# Designing a minibinder for a Bacillales cupin

A methionine on one strand of the target, a cupin domain-containing protein from Bacillales, sits where the strand and helices of a 68-residue minibinder meet.

Target sequence: MIDATDKIRMGCMHVDAGGIVGYHQASVSQLFAVVAGEGVVKGKEDKEYRIKAGYAAYWEAGEWHETRTEAGLTAIVIEGVALNIKMKEEE

Starting binder: NFDKNGAEVTWIEVDKLSPERAEVIQRALDILERARNGEITEEVKEEILKTLEGFPKLYEFFKRALYN

Backbone model:
């Protein structure tokens, strides 16, 4: 369940072609839902997952992750303590 | 606190997320998930926005994100 406090924010992220949101640690749980374009996400392990419009990645607080894109993407980002939004795993 | 190269993020704060707003955001995301295959059609965008009609701040945020 999403917490009903003031601890949630939403953002619209635009990543240019060839862009990267470099490897970093999530400070709170984060949903990264792609609305246009495609990219690749990876966590602490070396395995990479493709993501595109209609798909989302979910990172728990403390998880290391990176997003990159060759052609560019637009995503909705939702962050919050104890965020519990369910979407299918990306490929 | 992290490197960004070619990435820009515009944050908006969603004041006090009530259980009602949380539920409607989840419904909007469920509709977005139906747009698999890398394309969000006009029909899907309209369905998302219709779901959000009772929540003006969320409506505007999603509209800007979907029609950017």
């Amino acid at each position: 369940m999403i917490d009903a406090t003031d601890k949630i924010r939403m953002g619209c992220m635009h990543v240019d072609a060839g862009g990267i949101v470099g490897y970093h640690q999530a400070s709170v749980s984060q949903l990264f839902a792609v609305v246009a374009g495609e990219g690749v996400v990876k966590g602490k392990e070396d395995k990479e997952y493709r993501i595109k419009a209609g798909y989302a990645a979910y990172w728990e607080a403390g998880e290391w992750h990176e997003t990159r894109t060759e052609a560019g993407l637009t995503a909705i980002v939702i962050e919050g303590v104890a965020l519990n939004i369910k979407m299918k795993e990306e490929e | 606190n992290f490197d960004k190269n070619g990435a820009e993020v515009t944050w908006i704060e969603v004041d006090k997320l009530s259980p009602e707003r949380a539920e409607v955001i989840q419904r909007a995301l469920d509709i977005l998930e139906r747009a698999r295959n890398g394309e969000i059609t006009e029909e899907v965008k309209e369905e998302i926005l219709k779901t959000l009609e009772g929540f003006p701040k969320l409506y505007e945020f999603f509209k800007r994100a979907l029609y950017n």

Every structure and binding outcome here comes from computation rather than experiment. Each variant mutates the parent, the best binder so far.

## Trp11→Tyr, Ile12→Phe, Ile25→Trp

What do three aromatic substitutions do?

Prediction: A large loss, with no reliable pose. In the parent, Trp11 covers target Arg9, Met10, Gly11, Val77 and Glu79, while Ile12 and Ile25 adjoin target Met10. Crowding there is plausible, but no mutation is isolated.

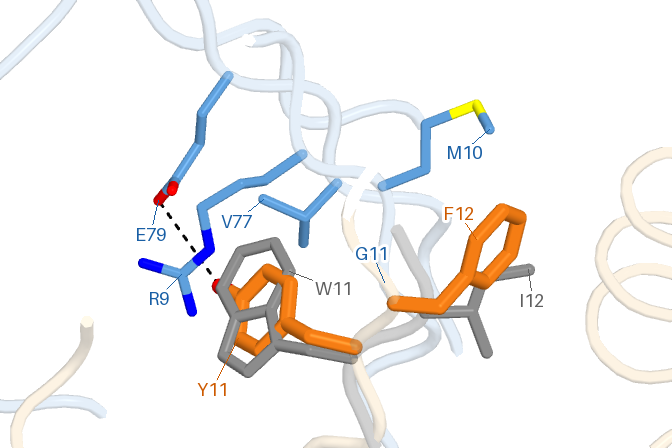
Trp11→Tyr and Ile12→Phe near target Arg9, Met10, Gly11, Val77 and Glu79, with old side chains gray, new ones orange and target residues blue. The close-ups each come from a single predicted structure, whose polar contacts are dashed; the text follows the consensus of the predictions, so the two can differ.

## Asp30→Trp

How does tryptophan fare on the first helix?

Prediction: Computed binding goes down sharply. Asp30 only grazes target Lys86, whereas tryptophan hydrogen-bonds to its backbone. Binder Val14 loses target Met10, but the contacts hardly explain so large a drop.

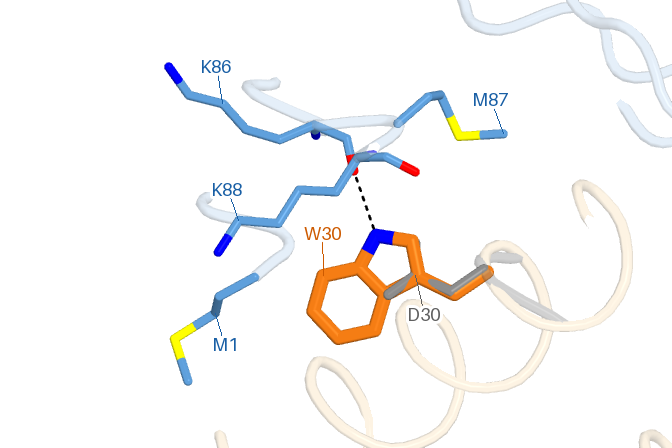
Asp30→Trp near target Met1, Lys86, Met87 and Lys88.

## Arg36→Lys

Does the type of positive side chain matter here?

Prediction: Computed binding holds level, and the parent stays. Arginine rests against target Tyr55 and the like-charged Lys88; lysine makes no lasting contact. Lost packing may offset reduced repulsion.

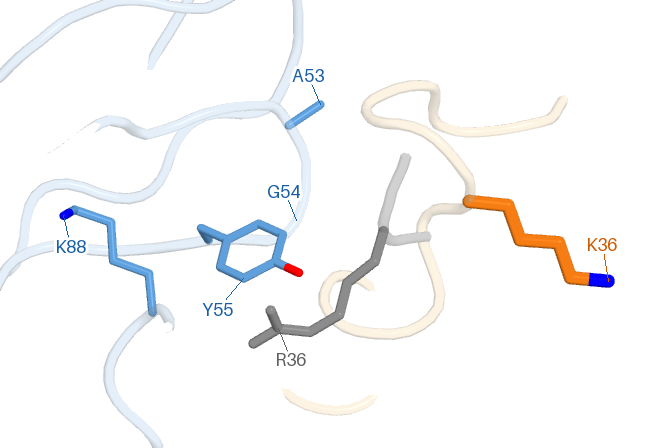
Arg36→Lys near target Gly54, Tyr55 and Lys88.

## Ala65→Leu

What follows from enlarging this third-helix residue?

Prediction: It is expected to hurt. Alanine touches target Ile76, and leucine adds target Cys12 and Val35. However, binder Leu29, Ile40 and Leu66 each lose a contact, suggesting that the bulk displaces nearby packing.

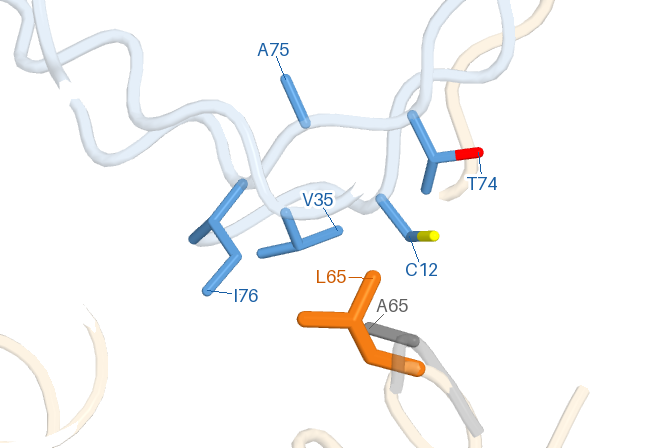
Ala65→Leu near target Cys12, Val35 and Ile76.

## Ala7→Ser, Glu8→Leu, Leu32→Glu

What if these positions switch polarity?

Prediction: A much weaker binder is expected, and its placement is uncertain. Ala7 and Leu32 originally meet target Val15 and Val35, while Glu8 pairs with target His14 through the backbone. Polar groups may suit those valines poorly, though the effects cannot be separated.

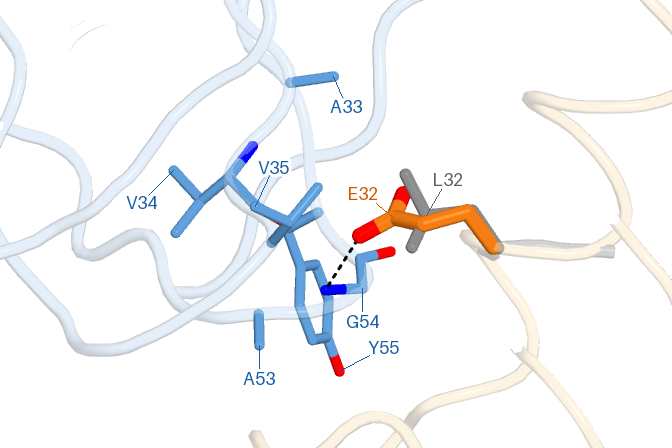
Leu32→Glu near target Ala33, Val35 and Tyr55.

## Gln26→Asp

How does a shorter, acidic residue do on the first helix?

Prediction: The mutation is predicted to destabilize the complex. Glutamine hydrogen-bonds to the backbone of target Lys86; aspartate engages target Met1 instead, perhaps lacking the reach or hydrogen-bond donor for the original link.

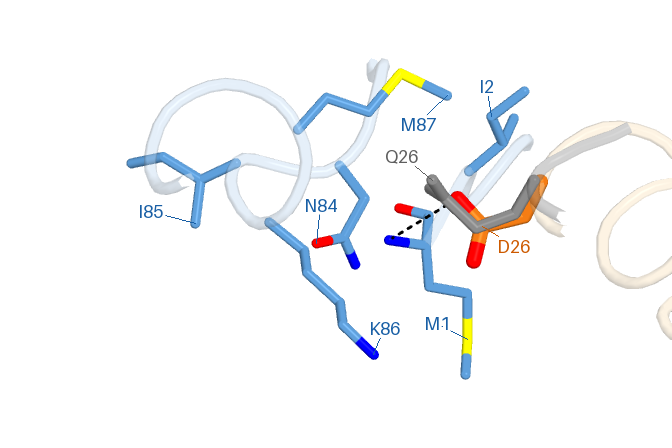
Gln26→Asp near target Met1 and Lys86.

## Asp3→Trp, Ile40→Val, Ala65→Gln

What comes of changing three separate contact points?

Prediction: Computed binding falls steeply, leaving no dependable pose. The parent's Asp3 bonds to target Gly22 through the backbone, Ile40 touches target Val35 and Ala53, and Ala65 faces target Ile76. Glutamine may crowd that last spot, as leucine seems to, but any mutation could contribute.

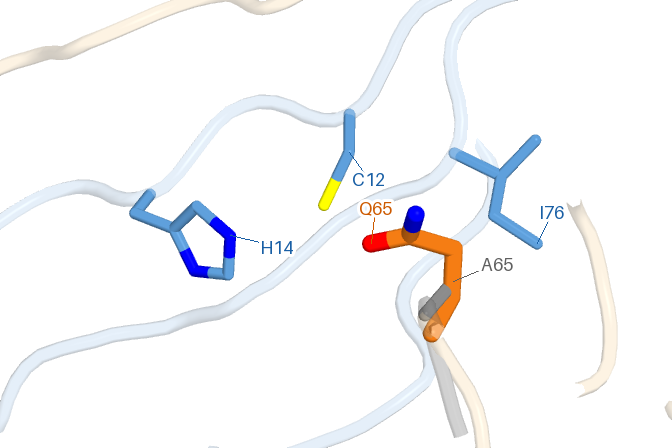
Ala65→Gln near target Cys12, His14 and Ile76.

## Asp3→Pro, Glu8→Thr, Val14→Ile

What about edits in and just before the binder's strand?

Prediction: This is expected to be a stronger binder, and it becomes the parent. Ile14 keeps valine's contact with target Met10 and adds packing and a backbone hydrogen bond with target Ile8, possibly extending the strand pairing. Strand-friendly Thr8 retains the bond to target His14, and Pro3 trades a hydrogen bond for packing on target Gly22. Credit belongs to the set.

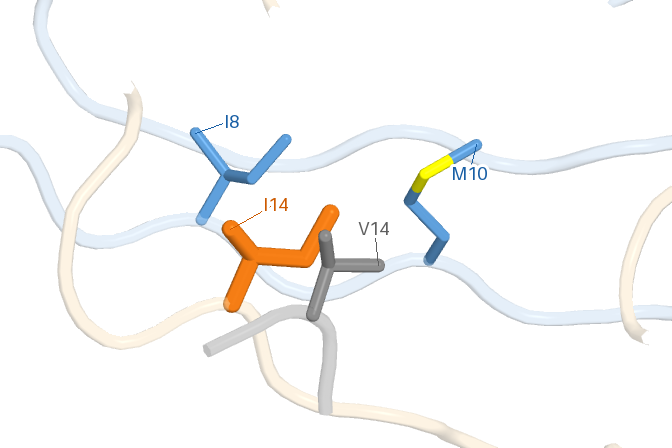
Val14→Ile near target Ile8 and Met10.

## Phe2→Ala, Leu17→Tyr, Asn37→Gln

How much do these loop residues matter?

Prediction: Little changes in computed binding, so the parent remains. Ala2 keeps target His24 but loses Val21, Tyr17 gives up target Asp6 and Ile8, and Gln37 drops a faint touch on target Lys52. New contacts elsewhere, including binder Val24 on target Met10, may compensate.

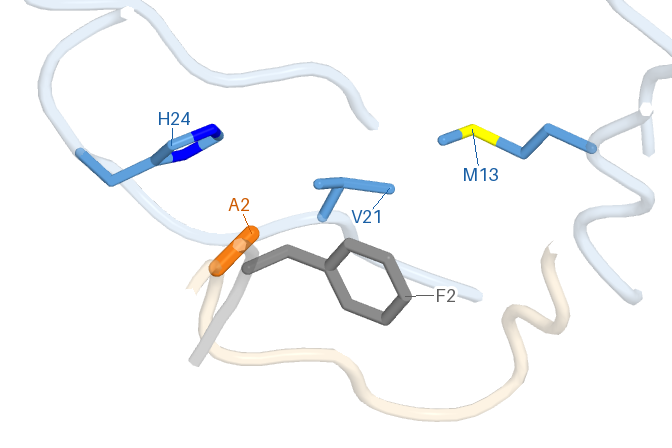
Phe2→Ala near target Met13, Val21 and His24.

## Asn1→Leu, Gly6→Leu, Leu29→Phe

What does extra hydrophobic bulk do?

Prediction: A loss, despite added contacts. Leu29 touches only target Met87, while phenylalanine also reaches Leu31, Ala33, Ile76, Ile78 and Ile85. Leu6 adds packing on target Asp16 and Gly19, and position 1 stays unengaged. Binder Phe2 and Pro3 lose target Val21 and Gly22, hinting at a disturbed loop.

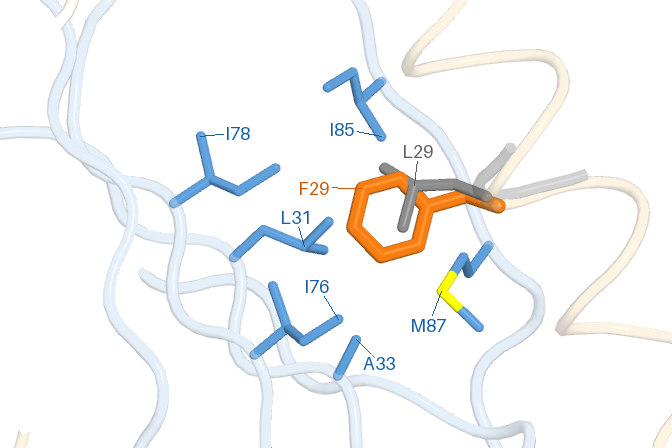
Leu29→Phe near target Leu31, Ala33, Ile76, Ile78, Ile85 and Met87.

## Ala7→Ser, Leu29→Arg, Leu66→Ile

How do a hydroxyl, a charge and a shifted branch combine?

Prediction: They are expected to hurt badly, and no trustworthy pose emerges. The original residues touch target Val15, Met87 and Val35, respectively. Arginine may be costly in such nonpolar surroundings, although it is not tested alone.

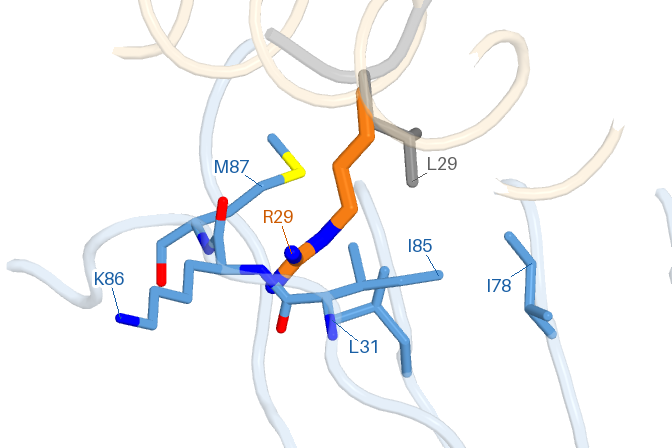
Leu29→Arg, overlaid on the parent's pose, near target Leu31, Ile78, Ile85 and Met87.

## Thr8→Lys, Trp11→His, Asp15→Tyr

What happens with these changes along the strand?

Prediction: The complex is predicted to be greatly destabilized, its pose unresolved. In the parent, Thr8 pairs with target His14 and Asp15 brushes target Asp6 and Lys7. Histidine probably covers less of Trp11's broad patch; tyrosine there also accompanies a large predicted loss, likewise amid other mutations.

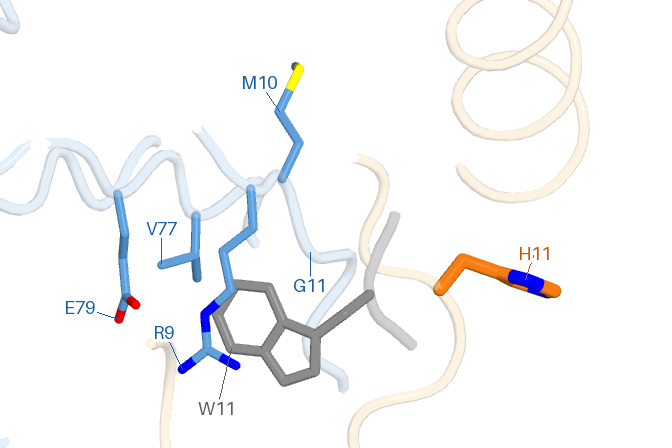
Trp11→His, overlaid on the parent's pose, near target Arg9, Met10, Val77 and Glu79.

## Leu32→Ile

Does side-chain branching matter on this helix?

Prediction: Computed binding is essentially unchanged, and leucine is kept. Isoleucine loses target Met87 but still meets Val35, suggesting that either hydrophobic shape serves.

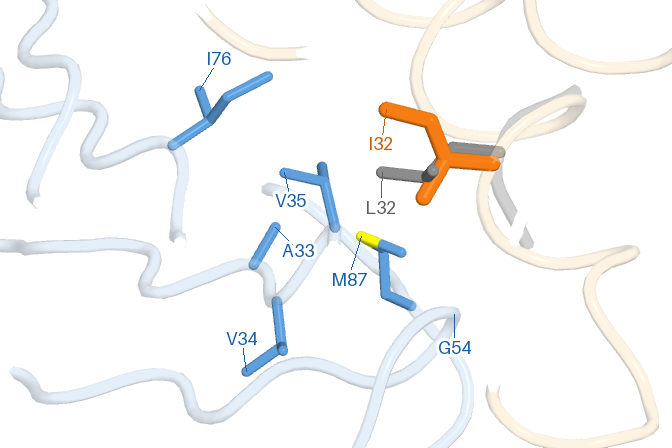
Leu32→Ile near target Val35 and Met87.

## Ala7→Val, Thr10→His, Phe61→Leu

What do two strand mutations and a smaller helix residue do?

Prediction: Computed binding goes up, making this the parent. Alanine touches only target Val15; Val7 adds Met13 and Val21, plausibly filling a hydrophobic gap. His10 preserves backbone pairing with target Cys12, and Leu61 retains phenylalanine's contacts with target Met10, Gly11, Cys12 and Ile76. Individual contributions are unknown.

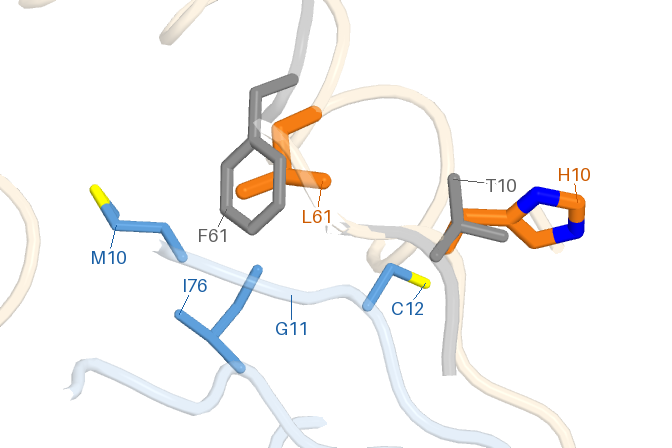
Phe61→Leu and Thr10→His near target Met10, Gly11, Cys12 and Ile76.

## Leu32→Gln, Phe62→Leu, Ala65→Val

What if the helices' contact face is reshaped?

Prediction: A heavy loss, without a credible pose. The parent's Leu32 meets target Val35 and Gly54, Phe62 meets target Met10 and Ile76, and Ala65 meets target Cys12 and Ile76. Added polarity, lost bulk or crowding could each be responsible.

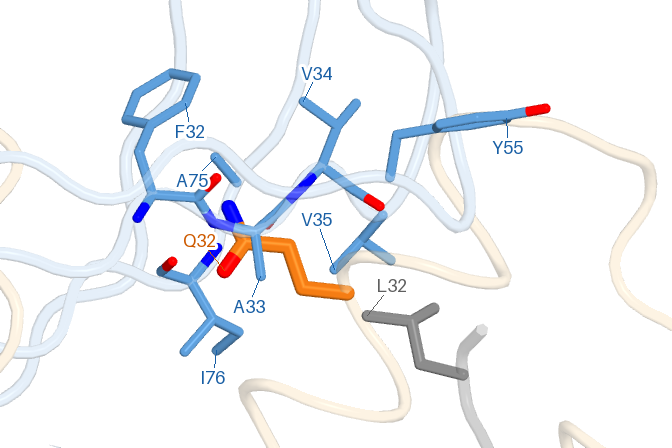
Leu32→Gln, overlaid on the parent's pose, near target Ala33, Val35 and Ile76.

## Asn5→Lys

What does a positive charge do in the N-terminal loop?

Prediction: A gain, so lysine is carried forward. Both residues make the same backbone hydrogen bond to target Ile20, and the contacts leave the improvement unexplained.

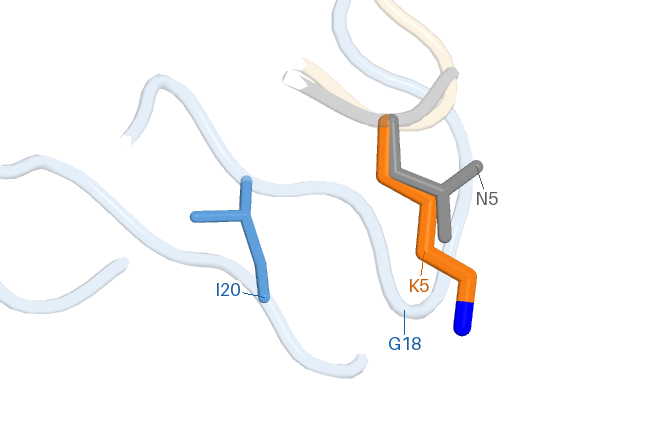
Asn5→Lys near target Gly18 and Ile20.

## The resulting design

The best design carries Asp3→Pro, Asn5→Lys, Ala7→Val, Glu8→Thr, Thr10→His, Val14→Ile and Phe61→Leu. It is expected to be a much stronger binder than the start, with a confidently modelled interface.

Final binder: NFPKKGVTVHWIEIDKLSPERAEVIQRALDILERARNGEITEEVKEEILKTLEGFPKLYELFKRALYN

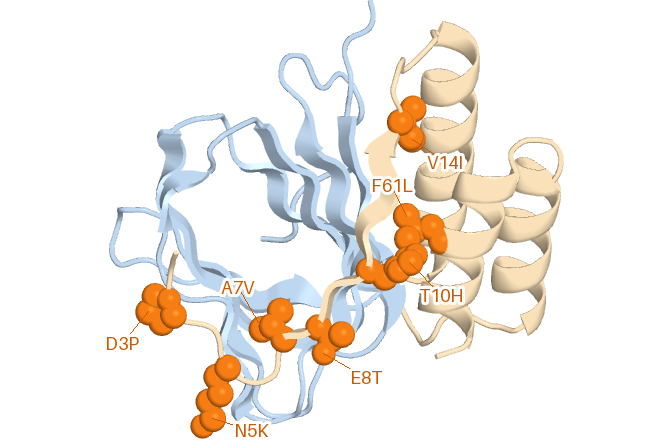
The final complex, with the target pale blue, the binder pale orange and side chains changed from the start as orange spheres.

## What this target wants

The predictions favor a binder strand whose backbone pairs with target Ile8, Met10, Cys12, His14 and Asp16, preceded by a loop bonding to target Ile20 and Gly22. Favored side chains are lysine at binder position 5, branched hydrophobics at 7, 12 and 14, and tryptophan at 11, though the evidence for all but lysine comes from combined mutations.

On the helices, they favor hydrophobics at 61 and 62 against target Met10 and Ile76, leucine at 29, leucine or isoleucine at 32 against target Val35, a small alanine at 65, and glutamine at 26 for the backbone of target Lys86.

They disfavor tryptophan at 30, aspartate at 26, bulk at 65 and, less certainly, polar residues at 7, 29 and 32. Extra contacts alone do not ensure a predicted gain, especially when existing ones are lost.